Reshaping a minibinder against a Massilia helix-turn-helix regulator

An arginine stood out on the target, a helix-turn-helix transcriptional regulator from Massilia, placing a positive charge beside a hydrophobic patch. An 84-residue minibinder met this surface with its first two helices.

Target sequence: MAFGKVLRVVRKEVGMTQEELGHAAEIDRTFVSLMERGERQPTVRVLFRLAAALKLEPVRLIQLTQELVEQDPDA

Starting binder: SSEEAEEAYALLFAILMAIGKVTNEAADLLRRRGRRELAKRAYRVGNESLERLAEAEERREGASVYRRIFVDFLRAMRRIVAES

Computed backbone of the complex, before any changes:
């Protein structure tokens, strides 16, 4: 799923481990791992927490995901 | 039902993606027209609409509410672009 790929890319660019991102967003590390693999989907509120932890506006994280979907519909 | 919940989430996610796309396109257009303050307002409308969706999801208000939020978002964005 494109969201999970975007989440992984941005997390790595910020220099966070999955555990560090989970701590910052108040989300279990296992849930972060599952979302990055596309096995779980965030609620909108979880998406807000992830965006804040990554220092992004929520709409920007969504825009990055939308852009990936359009560039690679199989993502 | 589980099937109804899956369909509502699929619609919600489609609306999230559409808000992201429309906000980006409107803000880009407004910036190209030299209307930086309107572009900032477009981002605020986008983020406010996402907050409304988050609240609706938490209340389990369903697809009709998600669609109404999206319609309101499009109307607000159209007004902003019309000012340019």
């Amino acid at each position: 799923m494109a969201f999970g790929k975007v989440l992984r890319v941005v997390r790595k660019e910020v220099g966070m481990t999955q555990e560090e991102l989970g701590h910052a967003a108040e989300i279990d590390r296992t849930f972060v791992s599952l979302m990055e693999r596309g096995e779980r989907q965030p609620t909108v509120r979880v998406l807000f927490r992830l965006a804040a932890a990554l220092k992004l506006e929520p709409v920007r994280l969504i825009q990055l995901t939308q852009e990936l979907v359009e560039q690679d519909p199989d993502a | 039902s589980s099937e109804e919940a899956e369909e509502a989430y699929a619609l919600l996610f489609a609306i999230l993606m559409a808000i992201g796309k429309v906000t980006n396109e409107a803000a880009d257009l407004l910036r190209r027209r030299g209307r930086r303050e309107l572009a900032k307002r477009a981002y605020r409308v986008g983020n406010e609409s996402l907050e409304r969706l988050a609240e609706a999801e938490e209340r389990r208000e369903g697809a009709s509410v998600y669609r109404r939020i999206f319609v309101d978002f499009l109307r607000a964005m159209r007004r902003i672009v019309a000012e340019s």

The binder's Glu51 and Glu58 formed salt bridges with that arginine, Arg45, while its Leu12, Leu16 and Leu50 covered the patch around the target's Val44, Phe48, Val59 and Ile62. All structures and effects on binding described here were computed, not measured. Each design was built on and compared with the baseline, the best binder up to that point.

Design 1. Y9F/G20Y underperformed badly in silico and gave no reliable pose. In helix 1, binder Tyr9 had hydrogen-bonded to the backbone of target Pro42, and the backbone of binder Gly20 to target Gln63. Removing the hydroxyl or crowding the glycine's close approach could each have been responsible.

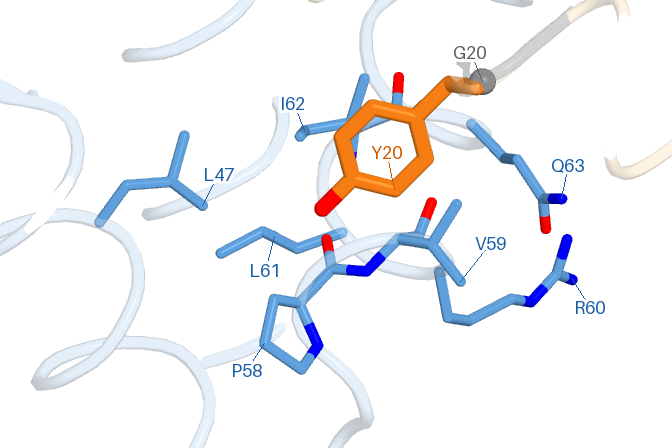
G20Y is laid onto the earlier pose near target Val59, Ile62 and Gln63, with the old residue gray, the new one orange and the target's residues blue. Throughout, dashed lines are the polar contacts of just the one model drawn; some don't hold up in repeat predictions, and the text doesn't count them.

Design 2. With L16I/G20T, computed binding went down sharply. Binder Leu16 had rested against target Val44 and Ile62, one turn from the glycine. The new complex was too uncertain to interpret, though both replacements branch near the backbone, which may suit a closely packed helix poorly.

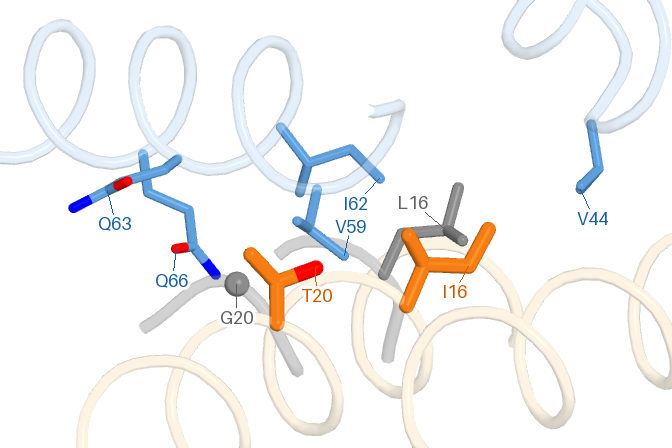
G20T and L16I are shown with target Val44, Val59, Ile62 and Gln63.

Design 3. Y9Q/K21L/E55N was expected to reduce affinity. Binder Gln9 lost the tyrosine's hold on target Gln41 and Pro42, and Leu21 gave up the lysine's salt bridge to target Glu70. New hydrogen bonds, from the Leu21 backbone to target Gln66 and from binder Asn55 to target Arg45, apparently did not compensate.

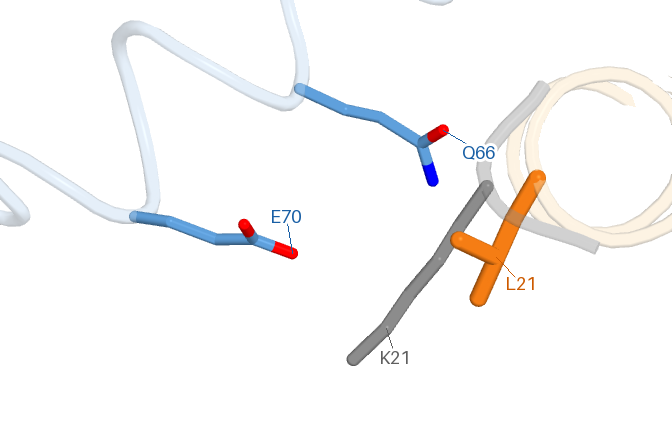
K21L is shown beside target Gln66 and Glu70.

Design 4. E51M underperformed in silico. At this helix 2 position, methionine preserved the packing against target Phe48 but could not pair with Arg45, suggesting that the glutamate's charge was useful here.

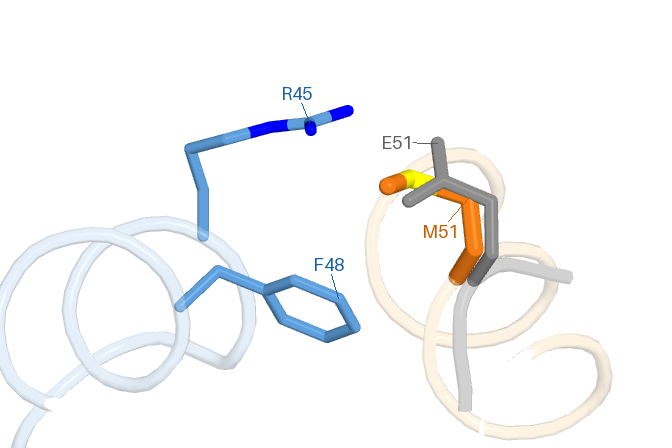
E51M appears with target Arg45 and Phe48.

Design 5. F13H/N24S/E51R was expected to hurt binding greatly, and no trustworthy pose emerged. Binder Phe13 had touched target Met1, and binder Asn24 had touched target Gln63. Replacing the binder's Glu51 with arginine plausibly repelled target Arg45, but the changes could not be separated.

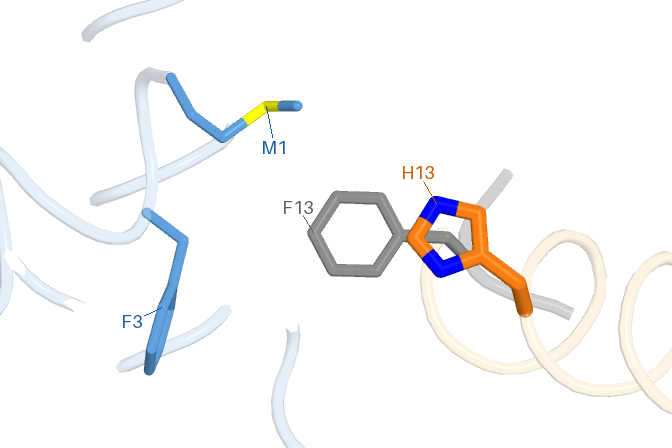
F13H is drawn near target Met1 and Phe3.

Design 6. For Y9F/K21Y/E58R, computed binding dropped steeply. The changes removed the binder groups that had bonded to target Pro42, Glu70 and Arg45, and put a like charge near the last. With the binder's placement uncertain, these losses were only a likely explanation.

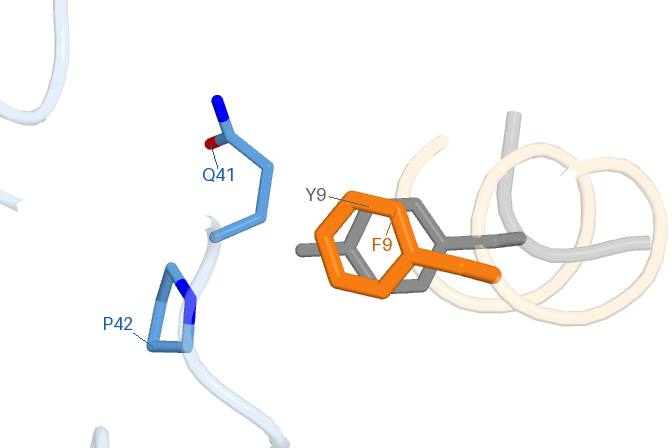
Y9F is shown with target Gln41 and Pro42.

Design 7. Y9F/E55L/E57Q was expected to lower affinity. Binder Phe9 still leaned on target Gln41 but lacked the hydrogen bond to Pro42, and binder Phe13 lost touch with target Met1. In helix 2, Leu55 and Gln57 made the same contacts as the glutamates they replaced, so the visible losses lay in helix 1.

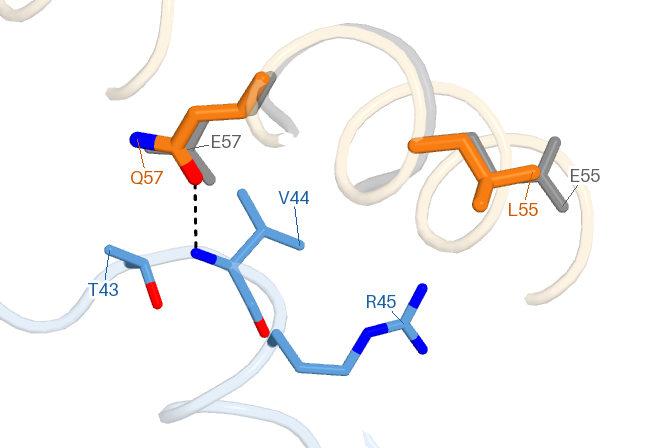
E57Q and E55L appear beside target Thr43, Val44 and Arg45.

Design 8. E57H underperformed by a wide margin in silico. Binder Glu57 had lain against target Thr43 and hydrogen-bonded to the backbone of Val44. A shorter, rigid histidine may have been unable to match that geometry, although there was no dependable model to check.

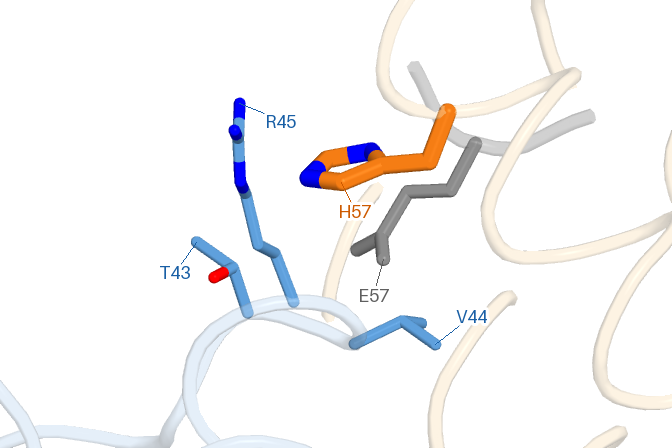
E57H is drawn with target Thr43, Val44 and Arg45.

Design 9. A54W/E58K was expected to reduce affinity severely, and the binding mode was unresolved. The binder's small Ala54 had fitted against target Val44, where tryptophan may have lacked room. Lysine also reversed a charge that had complemented target Arg45.

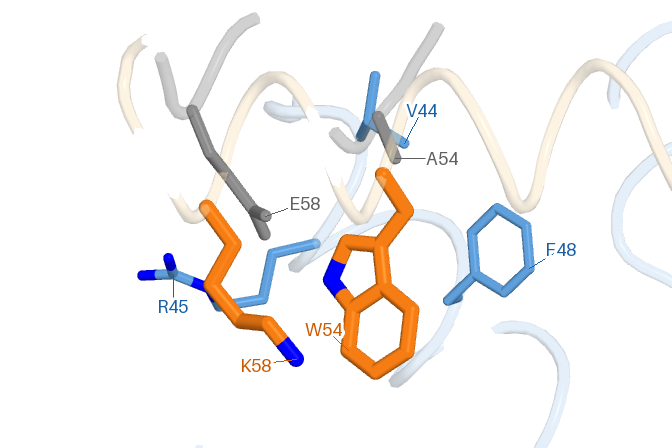
A54W and E58K are shown with target Val44, Arg45 and Phe48.

Design 10. With E57Q alone, computed binding went up greatly, and this became the baseline. Binder Gln57 kept the same contacts with target Thr43 and the Val44 backbone, so these did not explain the gain. Perhaps glutamine, unlike histidine, retained glutamate's reach while avoiding the cost of partly burying a charge. In hindsight, Y9F, E55L or both had masked this benefit in design 7.

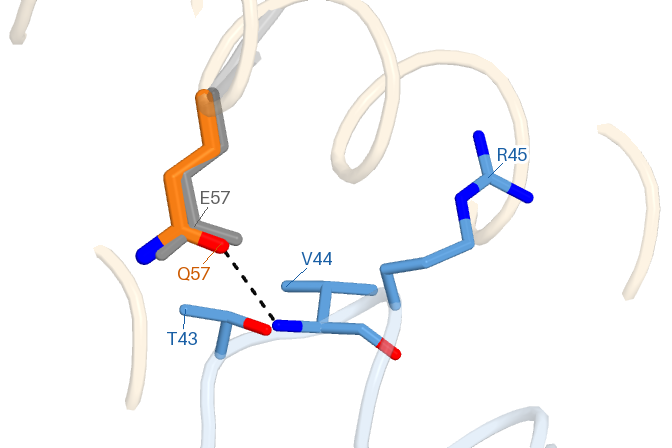
E57Q appears next to target Thr43, Val44 and Arg45.

Design 11. E51S/E58Q heavily underperformed the new baseline in silico. Binder Ser51 touched target Phe48, and binder Gln58 hydrogen-bonded to target Arg45, but the salt bridges to that arginine were gone. Neutral polar groups seemed poor substitutes for this pair of acids.

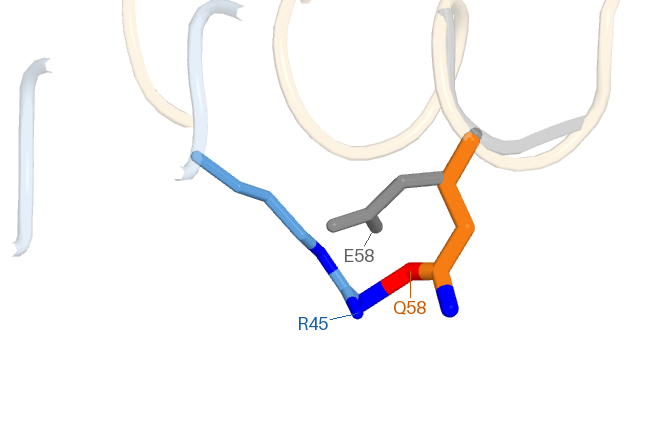
E58Q is shown with target Arg45.

Design 12. L16M was expected to hurt binding. Methionine retained the contacts with target Val44 and Ile62 and also reached Leu47. Elsewhere, however, binder Asn47 lost its hydrogen bond to the target's Val59 backbone, and binder Lys21 and Leu50 lost some packing. These losses may have outweighed the new contacts.

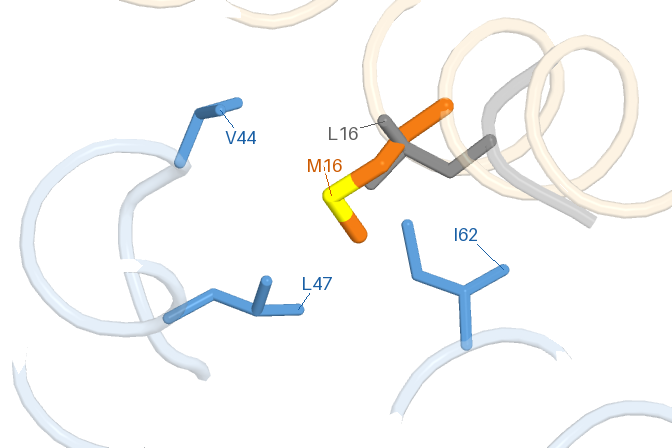
L16M is drawn among target Val44, Leu47 and Ile62.

Design 13. E55K left computed binding about the same and was not kept. Whether acidic or basic, binder residue 55 only grazed target Arg45, probably too lightly for its charge to matter.

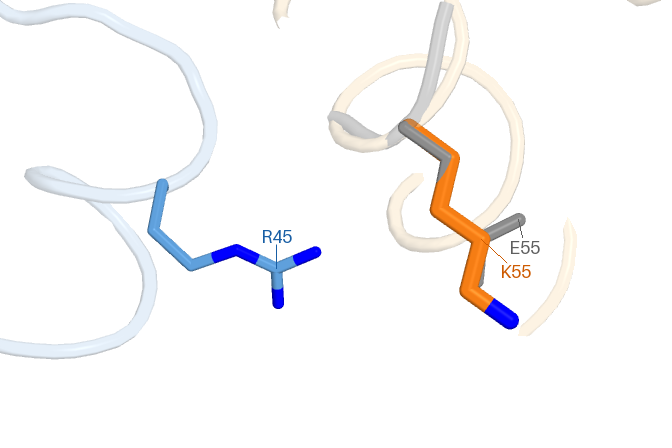
E55K appears near target Arg45.

Design 14. N24K/E55Y was expected to enhance affinity and was carried forward. Binder Asn24 had packed against target Gln63, whereas Lys24 merely brushed it and Glu67, and binder Tyr55 scarcely reached target Arg45. Meanwhile, binder Tyr43 gained packing and a hydrogen bond with target Gln63. The benefit may therefore have been indirect, and neither change could be credited alone.

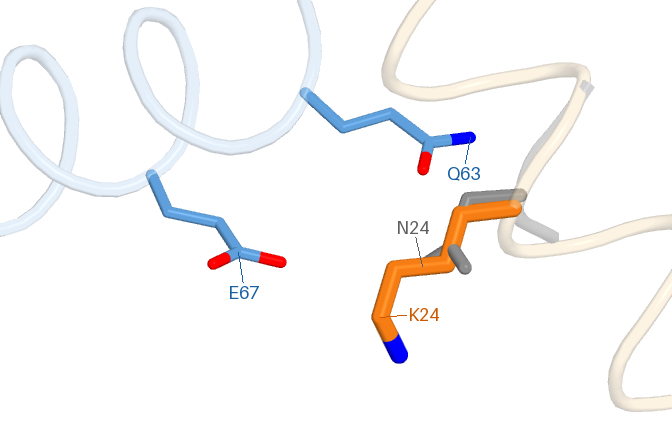
N24K is shown beside target Gln63 and Glu67.

Design 15. F13W/L16M/M17L outperformed the baseline in silico and replaced it. Where binder Phe13 had reached only target Met1, Trp13 also met Phe3, Pro42, Leu47 and Ile62. Binder Met16 stayed on target Val44 and Ile62, while binder Leu17 kept target Thr65 and Gln66 but released Ile62. The larger ring plausibly buried more hydrophobic surface, though it was never tested alone. L16M had been unfavorable by itself, so its neighbors may have offset or altered its effect.

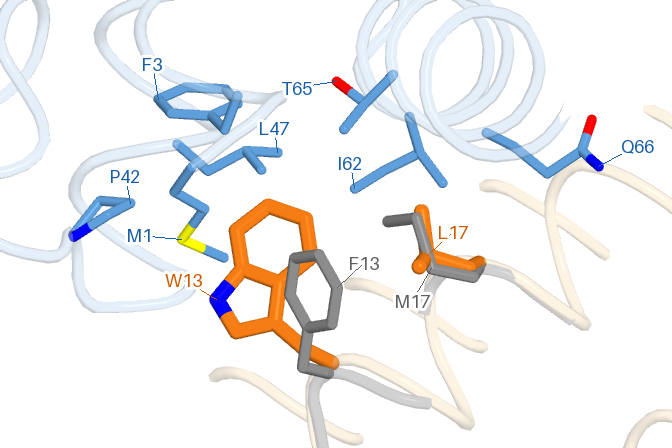
F13W and M17L are drawn with target Met1, Phe3, Pro42, Leu47, Ile62, Thr65 and Gln66.

Design 16. G20Y sent computed binding far down. The tyrosine lay against target Pro58, Val59 and Ile62, but the backbone hydrogen bond to Gln63 vanished. The binder shifted, and its Trp13 lost target Met1, Pro42 and Leu47. Together with designs 1 and 2, this suggested little room at binder position 20.

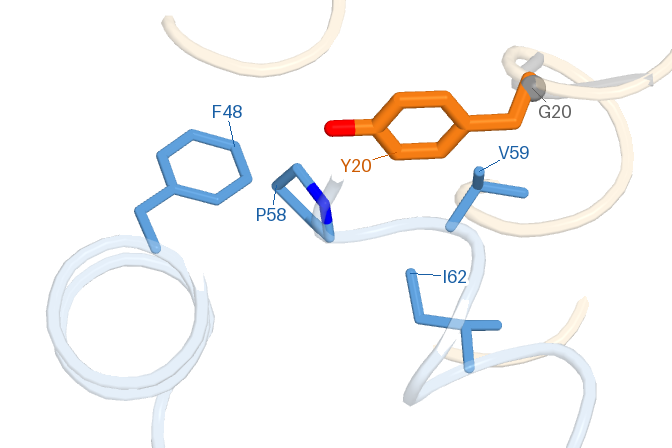
G20Y is shown near target Phe48, Pro58, Val59 and Ile62, with the old binder laid onto the new pose.

The best binder was design 15, which carried F13W/L16M/M17L/N24K/E55Y/E57Q. It far outperformed the start in silico, and its interface was predicted with confidence.

Final binder: SSEEAEEAYALLWAIMLAIGKVTKEAADLLRRRGRRELAKRAYRVGNESLERLAYAQERREGASVYRRIFVDFLRAMRRIVAES

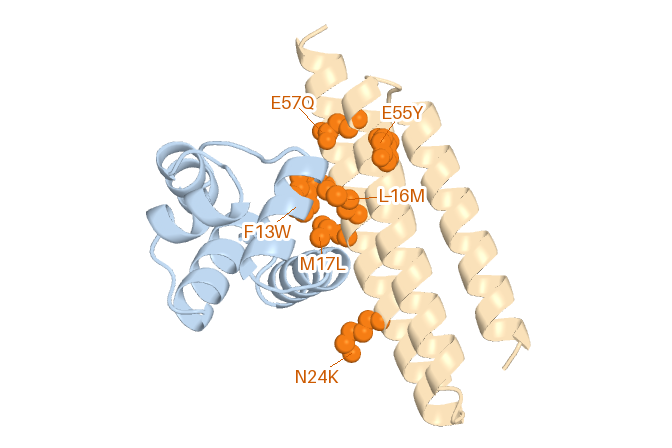
The final complex has the target in pale blue and the binder in pale orange, with side chains that differ from the start as orange spheres.

Overall, the predictions favored a hydrophobic center bordered by well-matched polar groups. On the binder, this meant tryptophan at 13 alongside Met16 and Leu17, with Leu12 and Leu50 also covering the patch. Glutamine was preferred at 57, facing the target's Val44 backbone, and acids at 51 and 58, facing its Arg45. The best model also held hydrogen bonds from binder Tyr9, Tyr43 and Asn47, and a salt bridge from binder Lys21 to target Glu70, while binder position 55 appeared more tolerant. The predictions argued against bulk at binder Gly20, histidine at 57 and removing the negative charges around target Arg45. Less certainly, they also disfavored a large residue at binder position 54 and losing the Tyr9 hydroxyl.